# Substitutions in a minibinder against a bacterial GATA-type domain-containing protein

The target was a bacterial GATA-type domain-containing protein.

Target sequence: MTSTAGNSSRSPRPAAANPAPERGHPPALHQDGMLHLFYAGQPVPCPVGCGGTAEVVRVSTSDSGAGELWLECASCAQRQRYEVPRAGQAEKRSVSTALRAGRATWCPRHAAPVALTPRGRQLVCPACGVVFRD

Starting binder sequence: RRRLERARRFARRILERIKRRFRRHGFNVSPPEISIYEDENGNYYVEIVFFITDKKGKRKRISLAFFWYGDDEDILEQISWLLPLLLLNWIRRQ

Backbone model:
Amino acid sequence: MTSTAGNSSRSPRPAAANPAPERGHPPALHQDGMLHLFYAGQPVPCPVGCGGTAEVVRVSTSDSGAGELWLECASCAQRQRYEVPRAGQAEKRSVSTALRAGRATWCPRHAAPVALTPRGRQLVCPACGVVFRD
Amino acid sequence: RRRLERARRFARRILERIKRRFRRHGFNVSPPEISIYEDENGNYYVEIVFFITDKKGKRKRISLAFFWYGDDEDILEQISWLLPLLLLNWIRRQ
Repeated sequence: MTSTAGNSSRSPRPAAANPAPERGHPPALHQDGMLHLFYAGQPVPCPVGCGGTAEVVRVSTSDSGAGELWLECASCAQRQRYEVPRAGQAEKRSVSTALRAGRATWCPRHAAPVALTPRGRQLVCPACGVVFRD
Repeated sequence: RRRLERARRFARRILERIKRRFRRHGFNVSPPEISIYEDENGNYYVEIVFFITDKKGKRKRISLAFFWYGDDEDILEQISWLLPLLLLNWIRRQ
């Protein structure tokens, strides 16, 4: 069963003094490797290990300004919440990950999914030419 | 009331950014639903819900939520780093 307390009809109505979003969400997990999979474009496994793959169904910010990422397994519908570090940390990890893998990541200048192309020890955005160094 | 209208205007700006990105990659985006809730500190929790439909007709519900506390630039910066995680997940599947 999915956690219906986390995201669905829990969206209260506007303009009424409706309650804040559910505070009983499962604790966020710190999964630095999860960001790597997303930026590398690889499938993300089901959070409970059912053998399926997860989809991103919600993104949100927390009170602190950090990000939250909600995954839902396409097979068993189980949901899991993960924390996303503030922008500077996510950028560093995504560039480092792309360098090691030689694969696409999004270009910060475009704020869009653009494959960075390796050139020696550098990554180059083929769309704008900006260069990132390891 | 004036803060509510500011929050609503900001939410629509975020929505238009999302719609442009999905449409650029071939998705249809449904008319969105924006919900705004006031917390006990006079700030707002904003939720934007929409459906995307790919060219095969597959339809999925997507949501983006954030606290709006009056600093549009700070909030936009963090949302701008989150949107690629959402976009890449769906774009690469199609």

All structures and binding changes here were predicted by computer, not measured.

1. E38S+E47D was predicted to leave binding about level with the parent sequence, the best design so far, and was not kept. Binder position 38 had no steady contact either way. In the second strand, the shorter Asp47 preserved the salt bridge to target Arg58, so either acid seemed able to reach it.

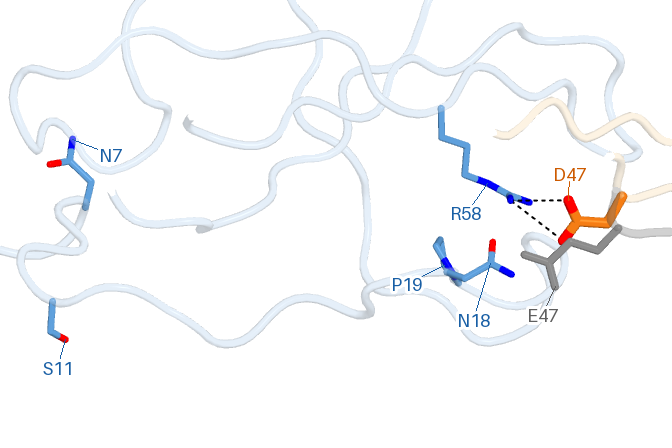
E47D near target Arg58, with the old side chain gray, the new one orange and target residues blue. Throughout, dashed lines are the polar contacts of just the one model drawn; only those that persist from model to model count as bonds in the text.

2. W90Y made no appreciable difference to predicted binding and was set aside. In the binder's second helix, Tyr90 retained tryptophan's hydrogen bond to the backbone of target Val56 but lost its packing against Glu55. The smaller ring could evidently serve as the donor too.

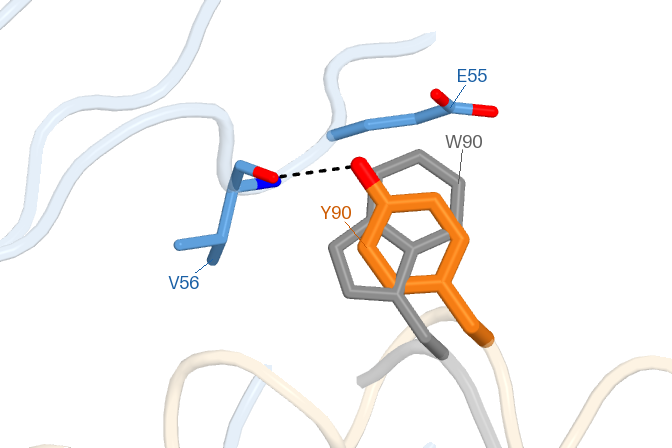
W90Y with target Glu55 and Val56, the old binder overlaid on the new pose.

3. L64A was predicted to strengthen binding and gave a new parent sequence. Leu64, in the binder's third strand, had rested against target Val59, which alanine only grazed. The pose shifted, and binder Glu77 gained a salt bridge to target Lys92. Removing bulk may have let the binder settle more favorably.

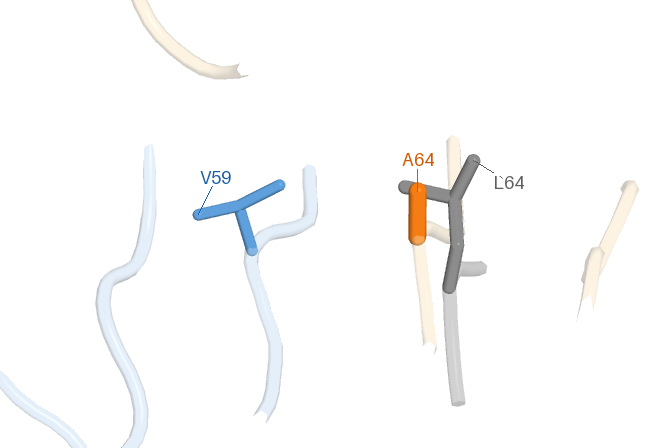
L64A beside target Val59.

4. S63H+L86F was predicted to weaken binding sharply and was discarded. No reliable pose emerged. Binder Ser63 had paired its backbone with target Val57 and Val59, while Leu86 had packed on Val56 and Val59. Either new ring might have crowded this stretch of target strand.

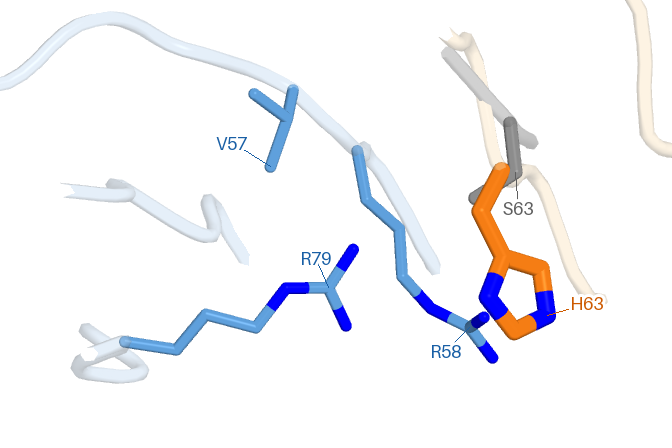
S63H modelled on the earlier pose, with target Val57, Arg58 and Arg79.

5. With Y45N+S63Y, predicted binding was again far weaker, and the parent sequence stayed. The binder could not be placed with confidence. The pair removed Tyr45, which had hydrogen-bonded to target Arg58, and put another ring in the pairing strand at position 63. Their effects could not be separated.

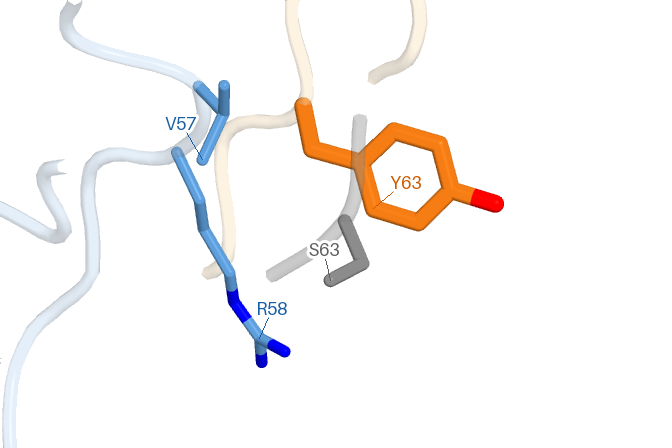
S63Y near target Val57 and Arg58.

6. Y45W+L83Y was rejected, as it was predicted to weaken binding severely. Tryptophan replaced the binder's hydrogen-bond partner for target Arg58, whereas Leu83 in the second helix had made no lasting target contact. The added bulk might have disturbed the binder's own fold, but no dependable pose was available to tell.

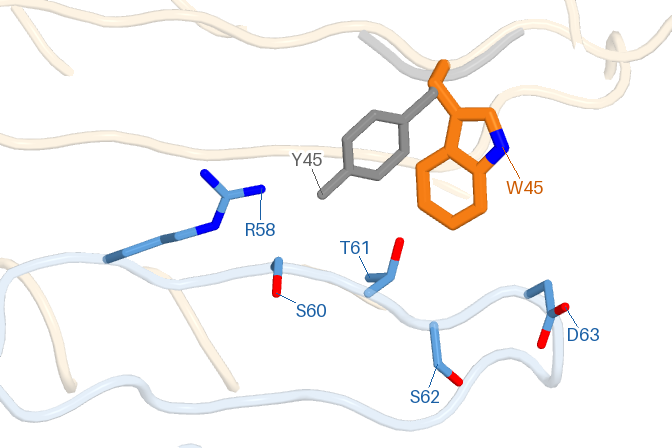
Y45W modelled on the earlier pose, with target Arg58 and Ser60 through Asp63.

7. L88I left predicted binding essentially unchanged and was not adopted. In a shifted pose, this second-helix position exchanged target Leu99 for Phe38, Tyr39 and Ala111. Binder Phe66, Phe67 and Gln78 lost contacts with target Thr61, perhaps cancelling any benefit from the new hydrophobic packing.

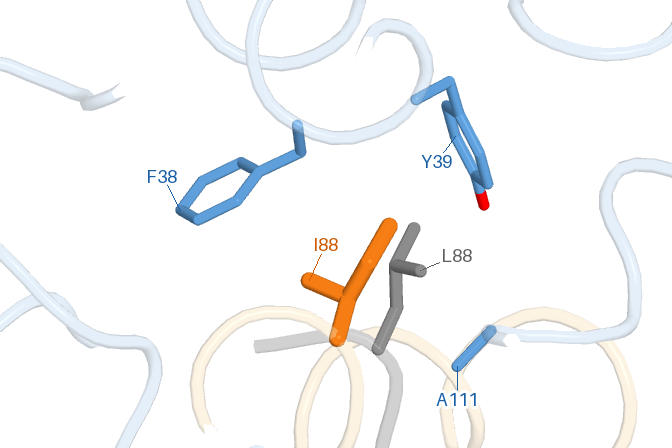
L88I with target Phe38, Tyr39 and Ala111, the old binder overlaid on the new pose.

8. I62P+R92N was predicted to weaken binding and was dropped. Binder Pro62 scarcely reached target Val57, where isoleucine had packed. Near the second helix's end, Asn92 hydrogen-bonded to the backbone of target Ala104 instead of Phe38 and Tyr39. Proline lacks an amide hydrogen and suits strands poorly, making it a plausible but unproven cause.

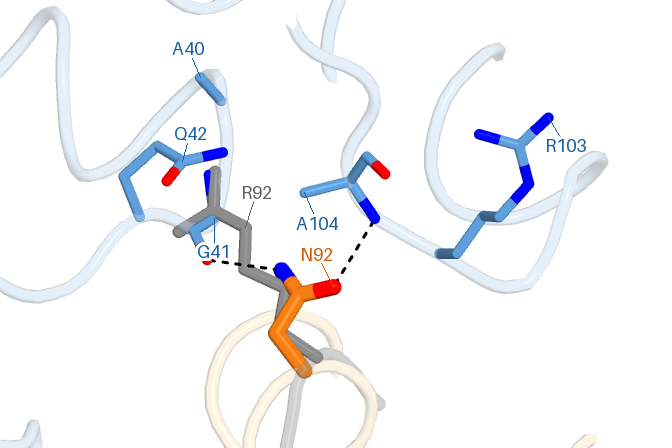
R92N with target Gly41 and Ala104, the old binder overlaid on the new pose.

9. R92Q had little effect on predicted binding, so the parent sequence stood. Glutamine gave up arginine's hydrogen bonds to the backbone of target Phe38 and Tyr39 and merely brushed them. Those bonds appeared dispensable, although a new salt bridge from binder Lys60 to target Glu72 may have compensated.

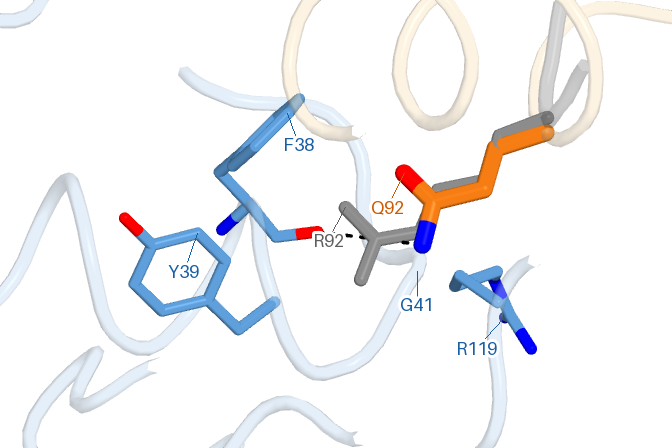
R92Q with target Phe38, Tyr39 and Gly41, the old binder overlaid on the new pose.

10. Y45T+I62L+F66T+Q78R was predicted to strengthen binding, and all four substitutions were carried forward. In the third strand, Thr66 hydrogen-bonded to target Thr61 where phenylalanine had packed, Phe67 gained backbone pairing with Thr61, and Leu62 maintained contact with Val57. Binder Thr45 lost the bond to target Arg58, and Arg78 lay against target Gly65 and Arg86 despite the like charge. Better strand pairing may have outweighed these costs, but no substitution could be credited individually.

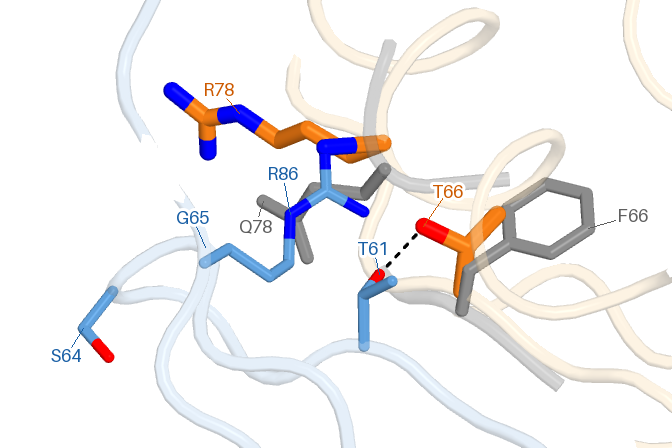
Q78R and F66T with target Thr61, Gly65 and Arg86, the old binder overlaid on the new pose.

11. P84R, also predicted to strengthen binding, became part of the parent sequence. Pro84 had sat in the second helix without a steady target contact. Arginine hydrogen-bonded to Ser96 and packed on Leu99 in a target helix. Both these contacts and the removal of a helix-distorting proline could have helped.

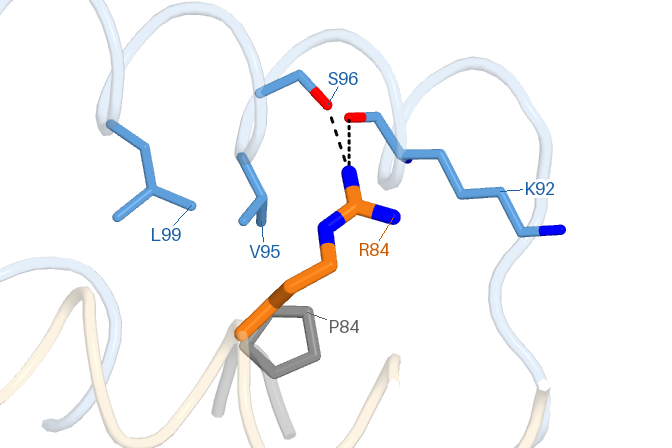
P84R with target Ser96 and Leu99, the old binder overlaid on the new pose.

12. Predicted binding hardly moved with T66Y, which was not retained. The binder's tyrosine packed against target Thr61 in place of threonine's hydrogen bond, suggesting that either kind of contact was acceptable there.

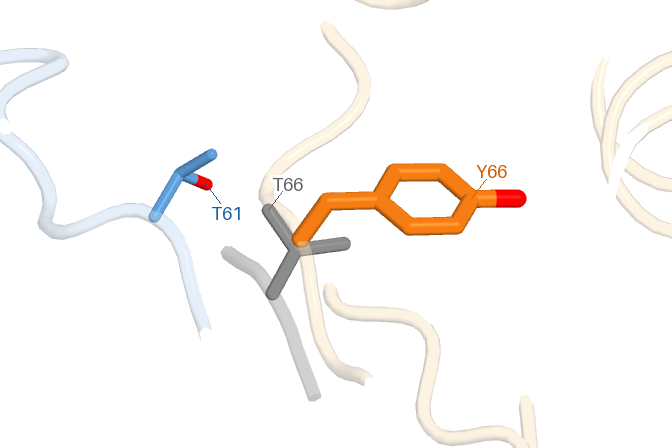
T66Y beside target Thr61.

13. D39E+E40K+S63K+R84N was about neutral for predicted binding and was passed over. Binder positions 39 and 40 stayed clear of the target. Lys63 preserved the backbone pairing but brought positive charge near target Arg58, whose salt bridge with binder Glu47 disappeared. Asn84 lost target Ser96 but kept Leu99, hinting that proline removal had mattered more than arginine's hydrogen bond.

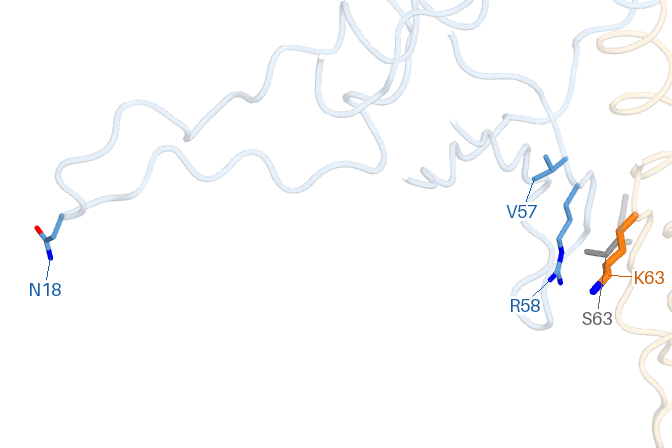
S63K with target Val57 and Arg58.

14. L86D+L87Y was predicted to weaken binding greatly and was abandoned. These second-helix leucines had packed on target Val56 and Leu99, respectively, and the variant had no trustworthy pose. Burying a charged aspartate against valine would probably be costly, though the tyrosine may also have contributed.

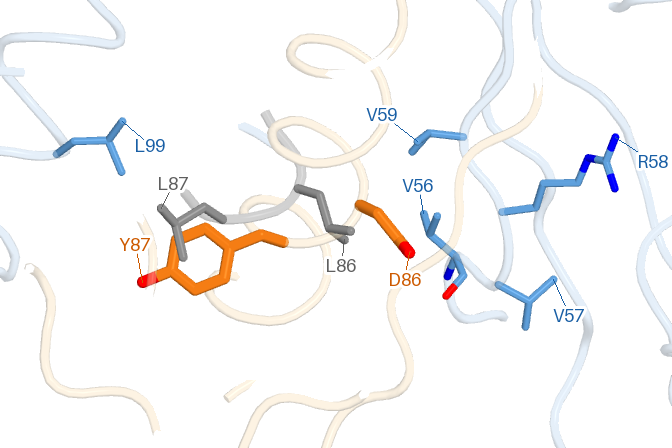
L86D and L87Y modelled on the earlier pose, with target Val56, Val59 and Leu99.

15. I91K produced no clear change in predicted binding and was left out. Binder Ile91 had only skimmed target Leu99 and Gly102, and lysine found no stable partner. This helix position seemed peripheral enough to accept a charge.

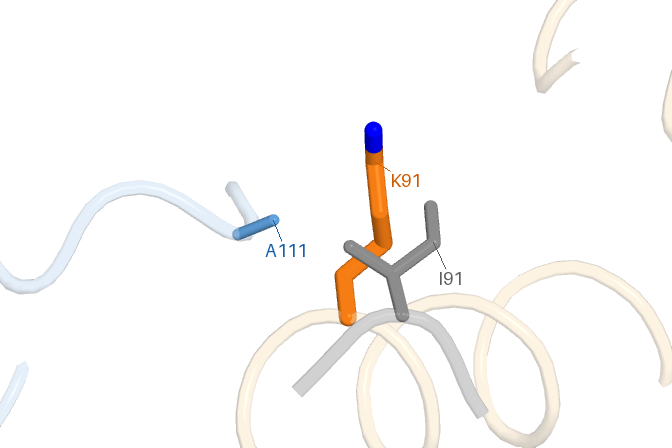
I91K near target Ala111, the old binder overlaid on the new pose.

16. S63T+R78K was predicted to weaken binding, and the parent sequence remained. Binder Thr63 kept the strand pairing, while Lys78 reproduced arginine's contacts with target Gly65 and Arg86. These local contacts did not explain the decline, but the pose shifted and binder Trp81 lost its packing on target Ala87, Glu91 and Lys92.

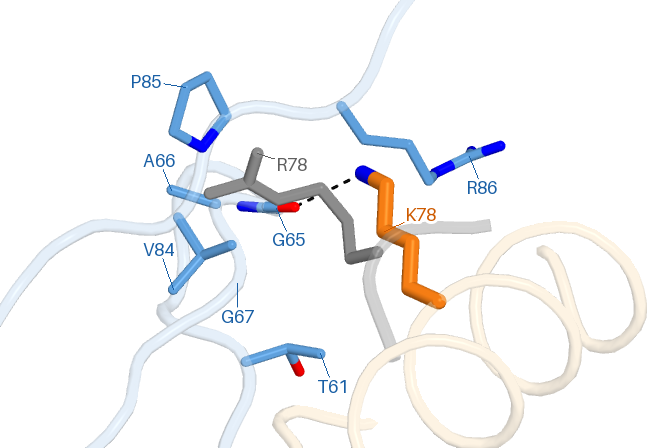
R78K with target Gly65 and Arg86.

17. H25F+R78E also came out weaker in predicted binding and was not kept. Binder Glu78 replaced a like-charge encounter with a salt bridge to target Arg86 and hydrogen-bonded to Thr61. However, binder Asp74 lost its own bridge to Arg86, and first-helix Phe25 lost histidine's contact with target Leu99. The new charge pair may simply have displaced an existing one.

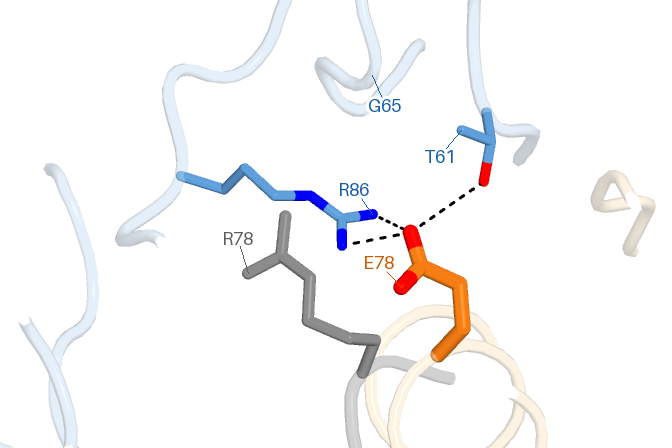
R78E with target Thr61, Gly65 and Arg86, the old binder overlaid on the new pose.

18. R12E+W81H was predicted to strengthen binding and replaced the parent sequence. Position 12, in the first helix, had no steady contact before or after. Binder His81 kept tryptophan's packing on target Ala87, Lys92 and Val95 but released Glu91, while binder Leu85 gained target Phe38, Leu69 and Val95. The smaller ring may have let the second helix seat better, although reduced positive charge from R12E could also have helped.

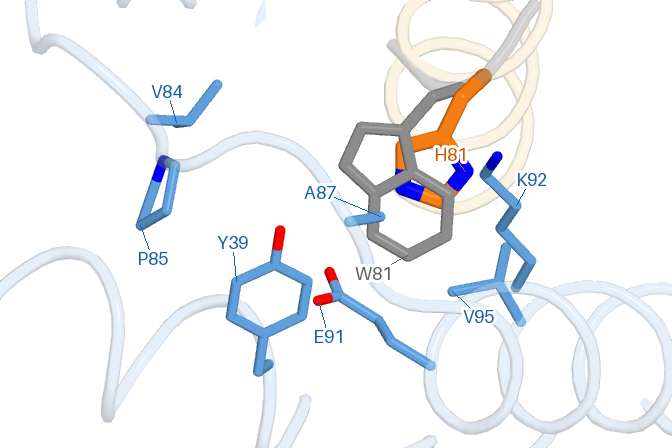
W81H with target Ala87, Glu91, Lys92 and Val95.

19. A64L was predicted to weaken binding markedly and was rejected. The restored leucine made no more than alanine's glancing contact with target Val59. The pose shifted, separating binder His81 from target Val95 and binder Leu85 from target Leu69. As in design 3, extra bulk here seemed to hinder the overall fit.

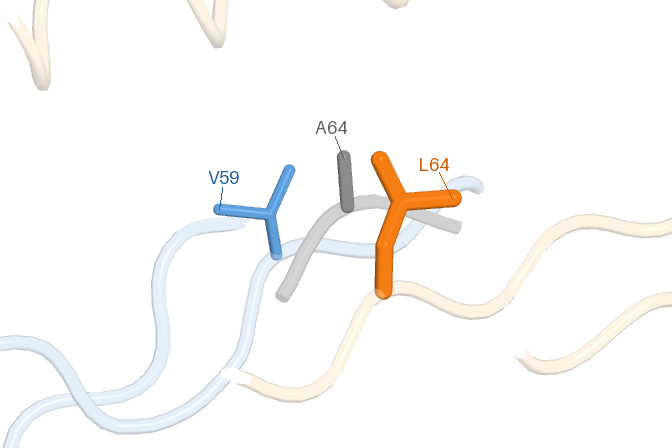
A64L beside target Val59.

Design 18 was the best overall, with a confidently modelled interface and much stronger predicted binding than the start. It carried R12E+Y45T+I62L+L64A+F66T+Q78R+W81H+P84R.

Final binder sequence: RRRLERARRFAERILERIKRRFRRHGFNVSPPEISIYEDENGNYTVEIVFFITDKKGKRKRLSAATFWYGDDEDILERISHLLRLLLLNWIRRQ

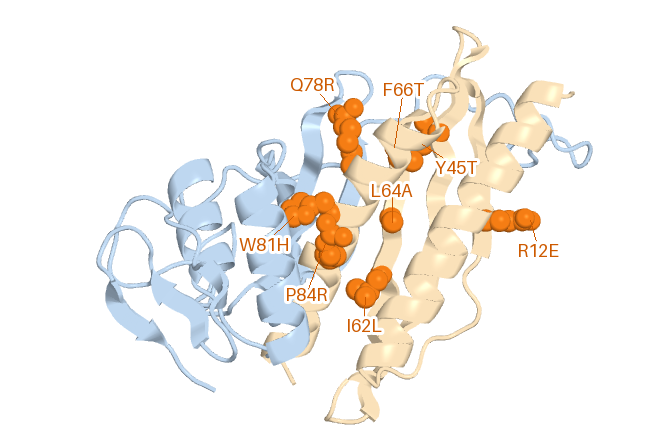
The final complex, with the target pale blue, the binder pale orange and side chains that differ from the start as orange spheres.

The predictions favored a binder strand pairing its backbone with target Val57, Val59 and Thr61 through positions 63, 65 and 67. Alanine was preferred to leucine at binder position 64, while 66 accepted threonine or tyrosine.

Alongside it, the second helix carried the hydrophobic interface. Binder Leu82, Leu85 and Leu86 covered target Phe38, Tyr39, Val56, Val59 and Leu69, and Leu87 and Leu88 met target Leu99. The favored design had histidine at 81 and arginine rather than proline at 84, and either tryptophan or tyrosine at 90 could hydrogen-bond to the backbone of target Val56. Around this core, binder acids at 47, 74 and 77 paired with target Arg58, Arg86 and Lys92, while binder Lys60 and Arg93 paired with target Glu55.

The clearest thing to avoid was leucine's bulk at binder position 64. The predictions also argued against rings at 63, phenylalanine or aspartate at 86, proline at 62 and replacing Arg78 with lysine or glutamate, although each of these was tried only alongside another substitution.